Researcher: The target is a DUF2493 domain-containing protein: MKVAVVGSRGLKVNIGAYLPDKTTKIITGGAKGIDTLAERYAKENGIPVCILKPEYRLLGAAAPLVRNEQIVDKADMVVAIWDGVSRGTRHAIAHAEKTNKPVKVYVVKP

The starting binder is: SLEEEAEEYADNLYELFEDGDLEGARRHFEMLERRYLRLIREARSPEERMEYKDIYRMLKLIYMTEALEAMQ

The two are predicted to dock like this:
């Protein structure tokens, strides 16, 4: 199962606690915070990881939001680890819901 | 690389707005503006100058878009 991991910049968690047991690939954005922790977890556990970075030259200020949509679209489900306020994670959750992508939201205090 | 550096600057600028740090975003953009206007002025070739101009325009677009949205 391909799992998109998105989340807030200021959070630190044990990523493994939030992933489905059947996770075979992680898709994330390369941002600070949850994205970086997911990338490290994937490498430490021999899980393939796909990193999608914002295309600022092509999309300008829309790039982080479009990148988040692409992450959601590539996955079988989404795990969002969210501080309850960050705009990027909110956008990814909303996109998953709009496109009927399974999403599990964990609201975590920094 | 120039591309990796530009991406890092764009990420940092976006993150300042995500944190609601509008003054920090303004100061960071003003530093970037001074840096890139100097690089454009001192560029050694037309290709180098255009690359710096493209990066500057990208960063300015991000800043202006996010700053305008924050005013609403």
């Amino acid at each position: 199962m391909k799992v998109a991991v998105v989340g807030s910049r200021g959070l630190k968690v044990n990523i493994g606690a939030y992933l489905p047991d059947k996770t075979t690939k992680i898709i994330t954005g390369g941002a600070k915070g949850i994205d970086t922790l997911a990338e490290r977890y994937a490498k430490e556990n021999g899980i393939p990881v796909c990193i999608l970075k914002p295309e600022y030259r092509l999309l300008g200020a829309a790039a982080p939001l479009v990148r988040n949509e692409q992450i959601v679209d590539k996955a079988d489900m989404v795990v969002a680890i969210w501080d309850g306020v960050s705009r990027g994670t909110r956008h990814a959750i909303a996109h998953a819901e709009k496109t009927n992508k399974p999403v599990k939201v964990y609201v975590v205090k920094p | 690389s120039l591309e990796e550096e530009a991406e890092e600057y764009a990420d940092n600028l976006y993150e300042l707005f995500e944190d609601g740090d509008l003054e920090g975003a303004r100061r960071h953009f003003e530093m970037l503006e001074r840096r890139y206007l100097r690089l454009i002025r001192e560029a050694r070739s037309p290709e180098e100058r255009m690359e710096y101009k493209d990066i500057y325009r990208m960063l300015k677009l991000i800043y202006m878009t996010e700053a305008l949205e924050a005013m609403q």

Modeller: All structures and outcomes here are computed predictions, with no experimental check.

Researcher: The first trial is Ile62Tyr, in the binder's third helix, where isoleucine rests against target Tyr56 and Gly60. Should this variant bind worse than the starting design?

Modeller: Yes, it is predicted to bind worse. It has no reliable placement on the target, so I can only infer that the larger aromatic side chain fits this spot poorly. The starting design remains the current lead.

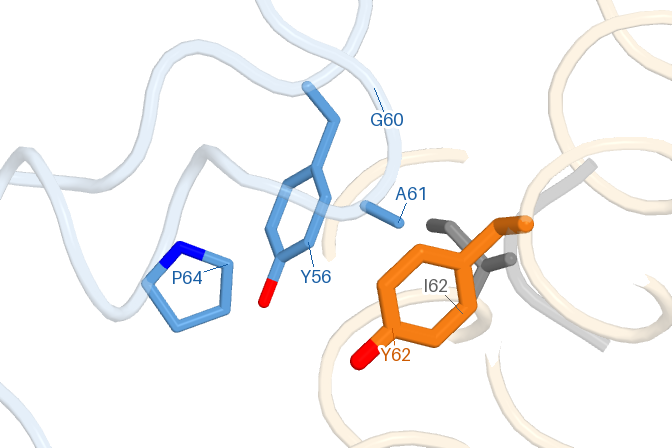
Ile62Tyr near target Tyr56, Gly60, Ala61 and Pro64, with the old side chain gray, the new one orange and target residues blue. Throughout, dashed lines are the polar contacts of just the one model drawn; some don't hold up in repeat predictions, and the text doesn't count them.

Researcher: In the binder's first helix, Glu15 lies against target Arg9 and Lys32, forming a salt bridge with the lysine. Is Glu15Ile beneficial, detrimental or neutral?

Modeller: Strongly detrimental in the prediction, and the bound arrangement becomes uncertain. A branched hydrocarbon cannot pair with either positive charge, which probably makes it a poor match for this basic patch.

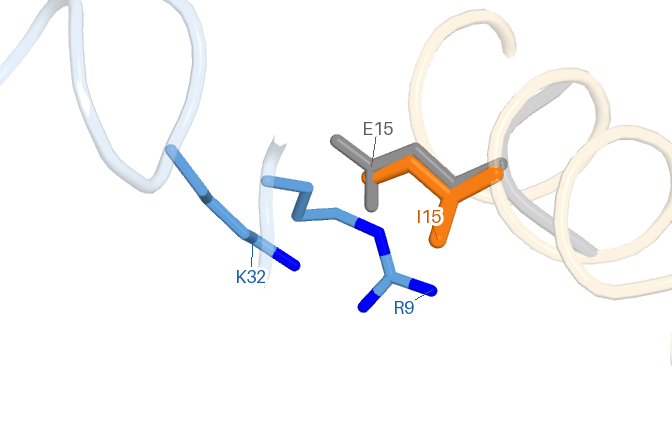
Glu15Ile, overlaid on the earlier design's pose, with target Arg9 and Lys32.

Researcher: Binder Leu61, in the third helix, only grazes target Gly60. If Leu61Ser were the only difference, would binding remain the same?

Modeller: Yes, predicted binding stays about the same. Serine makes no consistent target contact, and the leucine apparently contributes little. The mutation is not kept.

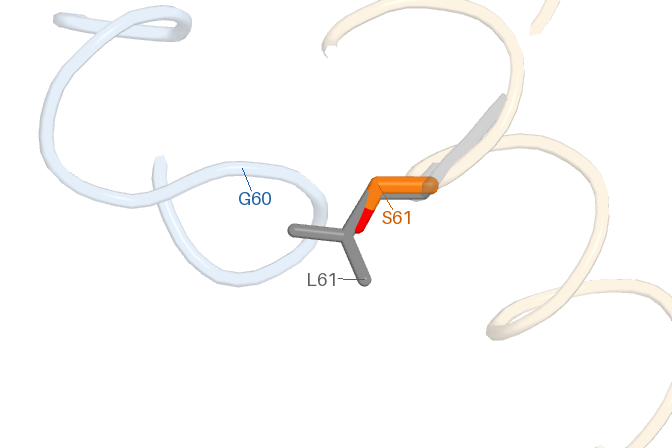
Leu61Ser with target Gly60.

Researcher: Asp19, in the binder's first helix, forms a salt bridge with target Arg9. What happens to binding with Asp19Thr?

Modeller: It is expected to deteriorate. The complex is too uncertain to assign new contacts, but threonine is neutral, so losing the attraction to Arg9 is a plausible cause.

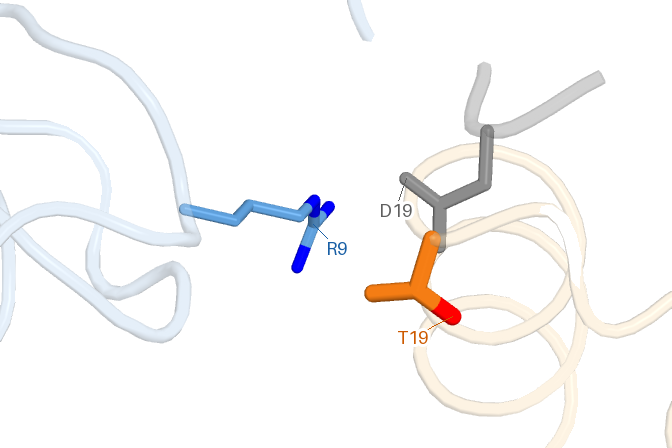
Asp19Thr with target Arg9.

Researcher: Glu66Gln changes a third-helix glutamate that has a salt bridge to target Arg87. Should it bind worse than the current lead?

Modeller: Yes, modelled binding is worse, with no dependable pose. Glutamine has nearly the same shape, so it probably gives up the charge pairing without adding anything to compensate.

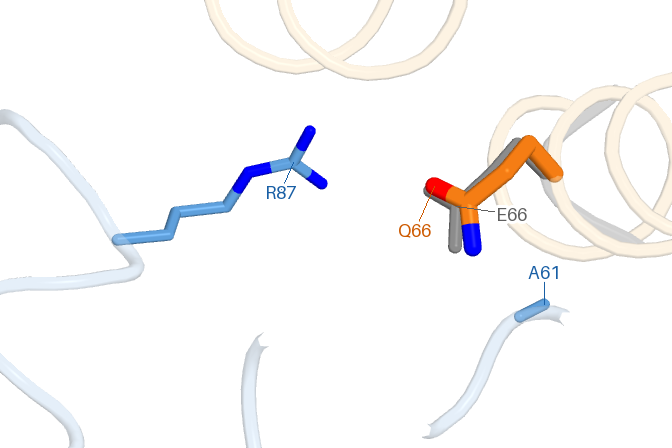
Glu66Gln with target Ala61 and Arg87.

Researcher: Binder Asp54, also in the third helix, just brushes target Arg57. Which label suits Asp54Trp: beneficial, detrimental or neutral?

Modeller: Detrimental, by a large predicted margin. The variant cannot be placed with confidence, and the faint original contact does not explain such a loss. Added bulk or the removal of negative charge near Arg57 might be responsible.

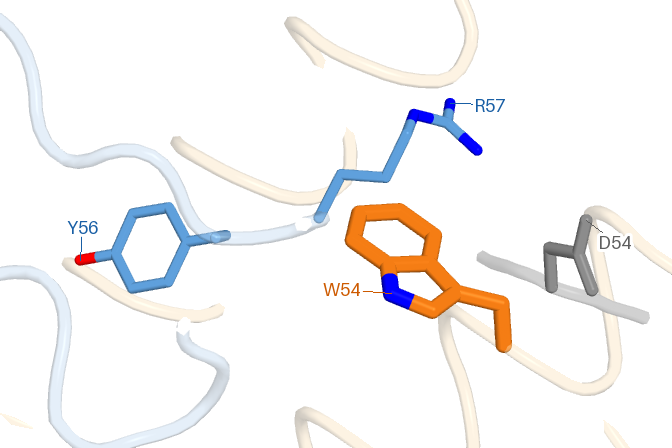
Asp54Trp with target Tyr56 and Arg57.

Researcher: Asp11, in the binder's first helix, sits against target Tyr56 and hydrogen-bonds to it. With Asp11Met alone, would binding stay the same?

Modeller: No, it is predicted to fall sharply, leaving the pose in doubt. Methionine is a poor substitute for a carboxylate as a hydrogen-bond acceptor, so the tyrosine likely loses its polar partner.

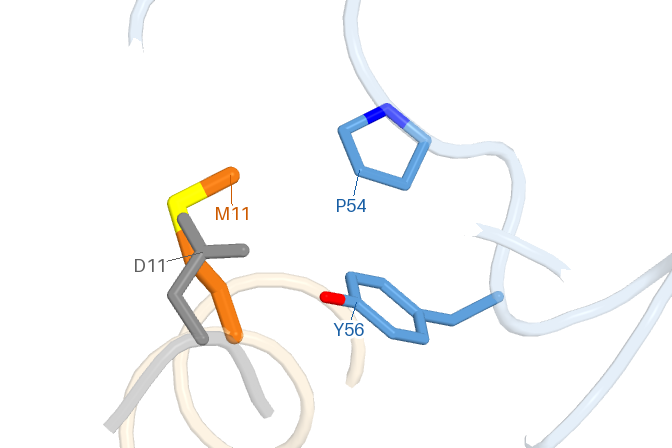
Asp11Met with target Pro54 and Tyr56.

Researcher: Glu7, in the same helix, makes only glancing contact with target Lys53 and Tyr56. What happens when the binder carries Glu7Gln?

Modeller: Predicted binding improves, and this becomes the current lead. Gln7 settles against both residues and hydrogen-bonds to the backbone of target Pro54. Unlike a carboxylate, its amide can donate a hydrogen bond, which may explain the gain.

Other contacts shift too. Binder Glu18 gains a salt bridge to target Arg9 and moves its hydrogen bond from the backbone of target Arg87 to that of Gly88. Binder Tyr14 and Glu15 stop packing against target Arg87 and Lys32, respectively.

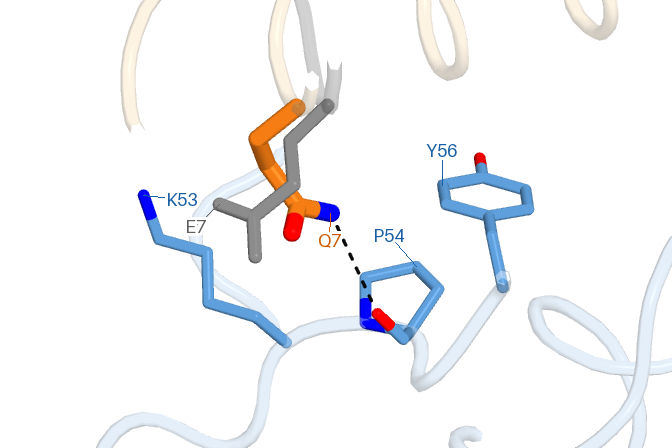
Glu7Gln with target Lys53, Pro54 and Tyr56.

Researcher: Gln7Phe replaces that glutamine, which touches target Lys53, Pro54 and Tyr56. Should we expect worse binding than the current lead?

Modeller: Yes, far worse in the prediction. Phe7 still meets Tyr56, but loses the Lys53 contact and the Pro54 hydrogen bond, while binder Glu18 regains its bond to the target Arg87 backbone. Ring packing seems unable to replace the amide's interactions, so Gln7 stays.

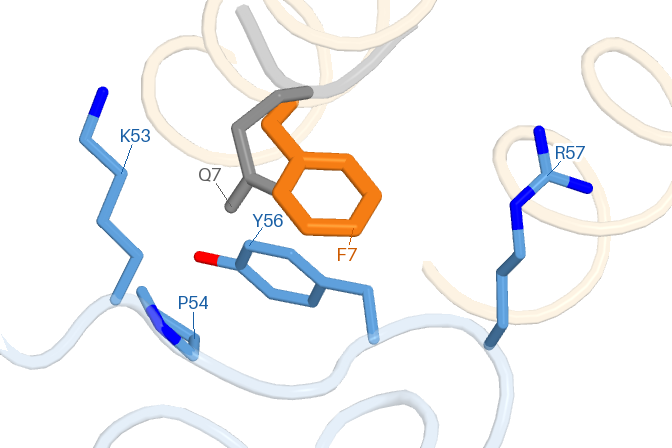
Gln7Phe with target Lys53, Pro54, Tyr56 and Arg57.

Researcher: Tyr14, in the binder's first helix, leans on target Pro64 and hydrogen-bonds to target Arg87. Would you call Tyr14His beneficial, detrimental or neutral?

Modeller: Neutral, as modelled. Histidine keeps the proline contact without the hydrogen bond, suggesting that a ring against Pro64 matters more than the hydroxyl. The current lead keeps tyrosine.

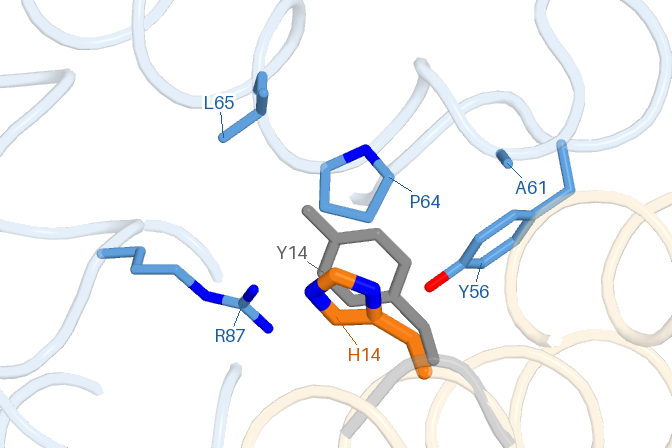
Tyr14His with target Tyr56, Ala61, Pro64, Leu65 and Arg87.

Researcher: In the current lead, Ile62 contacts target Tyr56. If Ile62Phe were the only change, would binding hold steady?

Modeller: No, computed binding drops steeply. Phe62 touches target Ala61 as well as Tyr56, while binder Glu66 loses its Ala61 contact. Binder Glu18 switches its salt bridge from target Arg9 to Arg87, among other shifts. The contacts alone do not explain the size of the loss, but with tyrosine also unfavorable, an aromatic ring here may disturb the fit.

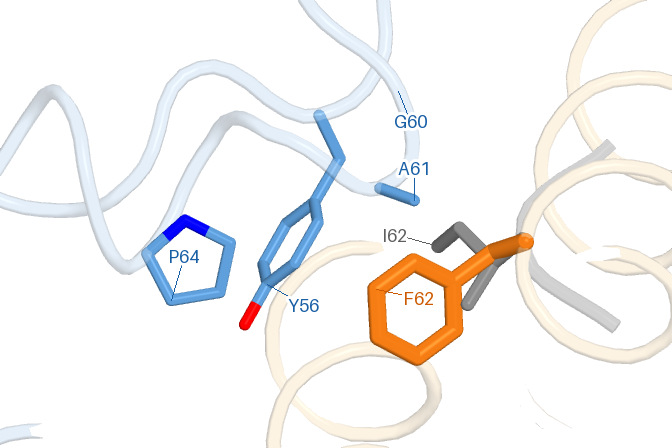
Ile62Phe with target Tyr56, Gly60, Ala61 and Pro64.

Researcher: Met58, in the binder's third helix, lies across target Tyr56 and Arg57. What does Met58Trp do to binding?

Modeller: It is predicted to deteriorate greatly, and no trustworthy pose emerges. Flexible methionine can presumably follow this surface in a way that a broad, rigid indole cannot.

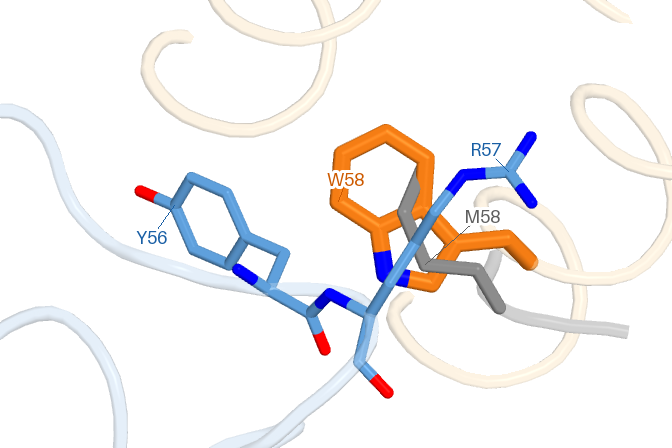
Met58Trp with target Tyr56 and Arg57.

Researcher: Ala10, in the binder's first helix, also rests on target Tyr56. Should Ala10Ile bind worse than the current lead?

Modeller: Yes, it is expected to bind much worse. Its position on the target is unresolved, but if a methyl group already reaches the tyrosine, there is probably too little room for isoleucine.

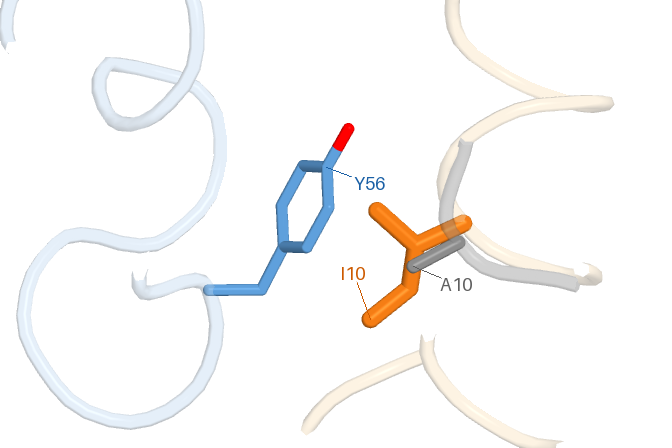
Ala10Ile, overlaid on the earlier design's pose, with target Tyr56.

Researcher: The binder's own Lys53, in the third helix, has no lasting contact with the target. Is Lys53Leu beneficial, detrimental or neutral?

Modeller: Beneficial in the prediction, so it joins Glu7Gln in the current lead. Leucine makes no stable target contact either, so the contacts do not explain the gain. An effect on the binder's own fold is possible.

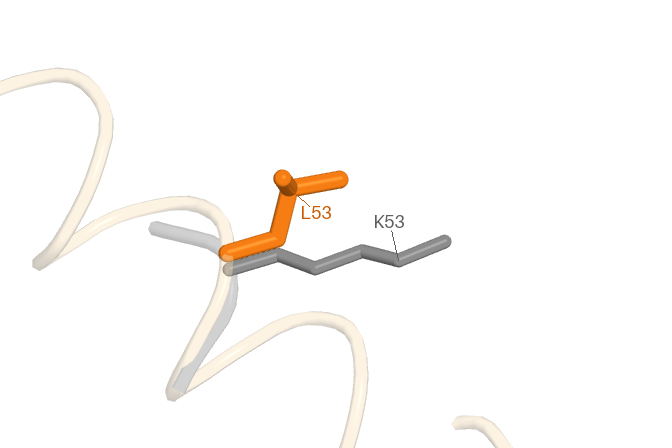
Lys53Leu on the binder, with no target residue near enough to be drawn.

Researcher: Binder Glu15 now lies against target Arg9 and forms a salt bridge with target Lys32. Would binding remain the same with only Glu15Asp?

Modeller: No, it is predicted to decrease. Asp15 still touches Arg9, and pairs with it instead of Lys32. Binder Glu18 moves its salt bridge from Arg9 to target Arg87 and loses its bond to the target Gly88 backbone. Since the charge is unchanged, glutamate's extra reach appears to matter too.

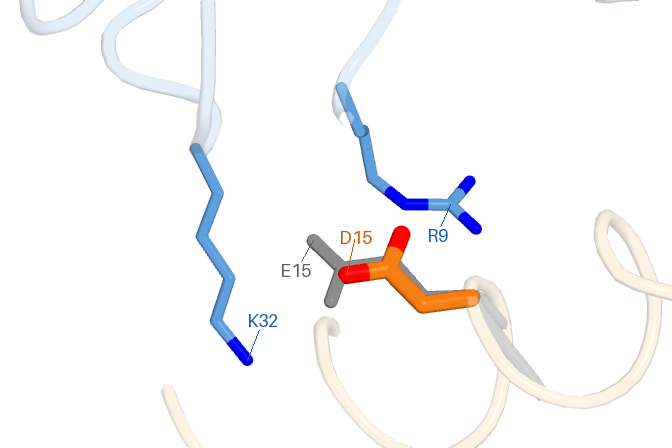
Glu15Asp with target Arg9 and Lys32.

Researcher: In the current lead, Glu66 sits against target Ala61, without its original salt bridge. What happens with Glu66Trp?

Modeller: Modelled binding improves, and the mutation is carried forward. Trp66 spreads over target Tyr56, Ala61 and Pro64 and hydrogen-bonds to the Ala61 backbone. The indole offers a broad nonpolar face along with an NH donor, probably supplying packing that glutamine cannot.

Binder Glu3, Glu15 and Ile62 also gain packing against target Arg57, Lys32 and Gly60, respectively, while binder Asp11 loses its packing against Tyr56.

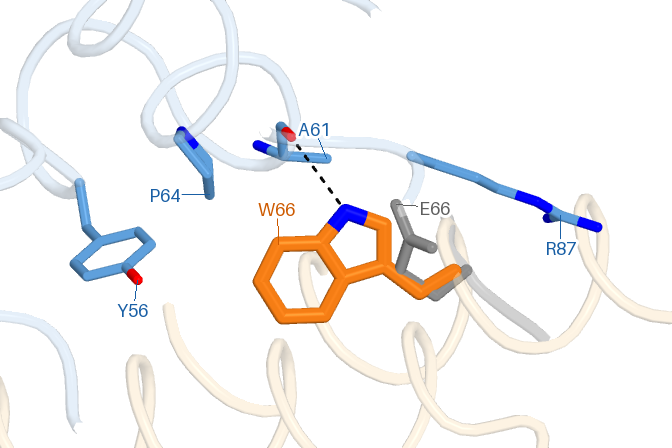
Glu66Trp with target Tyr56, Ala61, Pro64 and Arg87.

Researcher: Binder Asp11 still hydrogen-bonds to target Tyr56. Should Asp11Val bind worse than the current lead?

Modeller: Yes, predicted binding is far worse. Valine hardly reaches the tyrosine, and binder Glu18 loses its salt bridge to target Arg9. Together with the methionine result, this points to a need for a good hydrogen-bond acceptor at position 11.

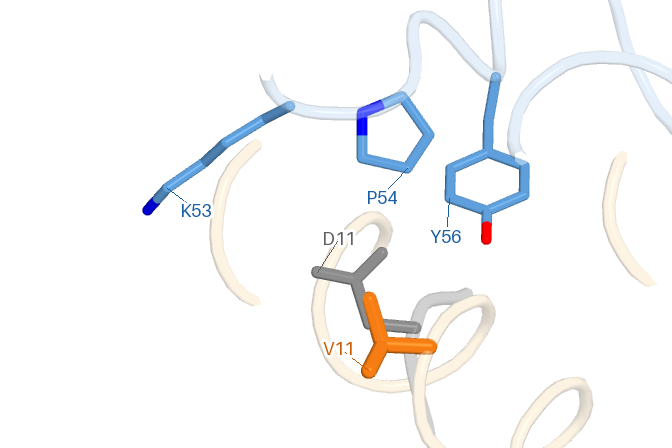
Asp11Val with target Lys53, Pro54 and Tyr56.

Researcher: Glu18, in the binder's first helix, pairs with target Arg9 and hydrogen-bonds to the target Gly88 backbone. How would you label Glu18Asp: beneficial, detrimental or neutral?

Modeller: Neutral, by prediction. Asp18 preserves both interactions, and adds packing against Arg9 and a bond to the target Arg87 backbone, with no clear benefit. Either acid seems able to serve here, and Glu18 stays.

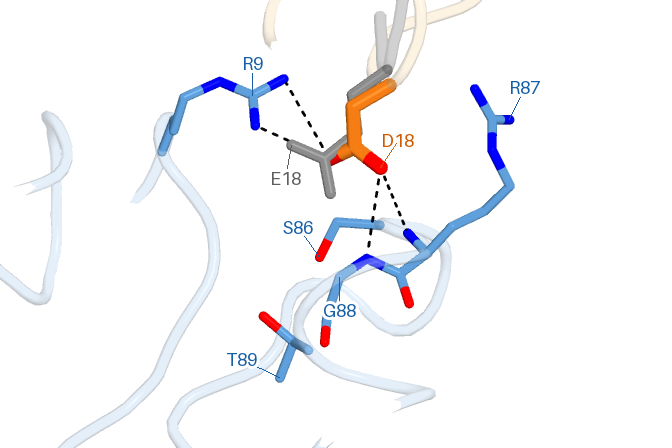
Glu18Asp with target Arg9, Ser86, Arg87, Gly88 and Thr89.

Researcher: Which design is best overall?

Modeller: The Glu7Gln+Lys53Leu+Glu66Trp variant, which has a confidently modelled interface and is predicted to bind far better than the start. Its sequence is: SLEEEAQEYADNLYELFEDGDLEGARRHFEMLERRYLRLIREARSPEERMEYLDIYRMLKLIYMTWALEAMQ

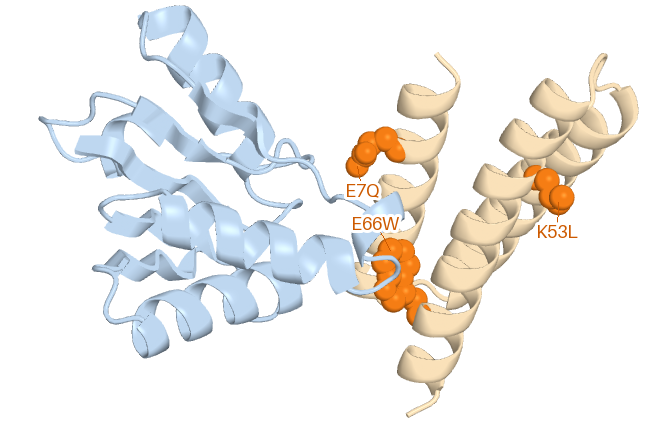
The whole final complex, with the target pale blue, the binder pale orange and side chains that differ from the start as orange spheres.

Researcher: What does this target want from a binder?

Modeller: The predictions favor a close fit of the first and third helices around target Tyr56. On the binder, that means small Ala10, flexible Met58 and aliphatic Ile62, with Asp11 as a hydrogen-bond partner. They also favor side chains that both pack and donate a hydrogen bond to the target backbone: Gln7 to Pro54, and Trp66 to Ala61. At binder position 14, either tyrosine or histidine can cover target Pro64.

Facing target Arg9 and Lys32, they favor acids: the longer glutamate at binder position 15, either acid at 18, and aspartate at 19. Leucine is preferred to lysine at binder position 53 for reasons that remain unclear, and position 61 tolerates serine.

They argue against the bulkier replacements tried at binder positions 10, 54, 58 and 62, nonpolar side chains at 7, 11 and 15, and giving up a salt bridge with nothing in return. Added aromatic bulk pays off in these predictions only at position 66, where the ring both covers target surface and finds a backbone partner.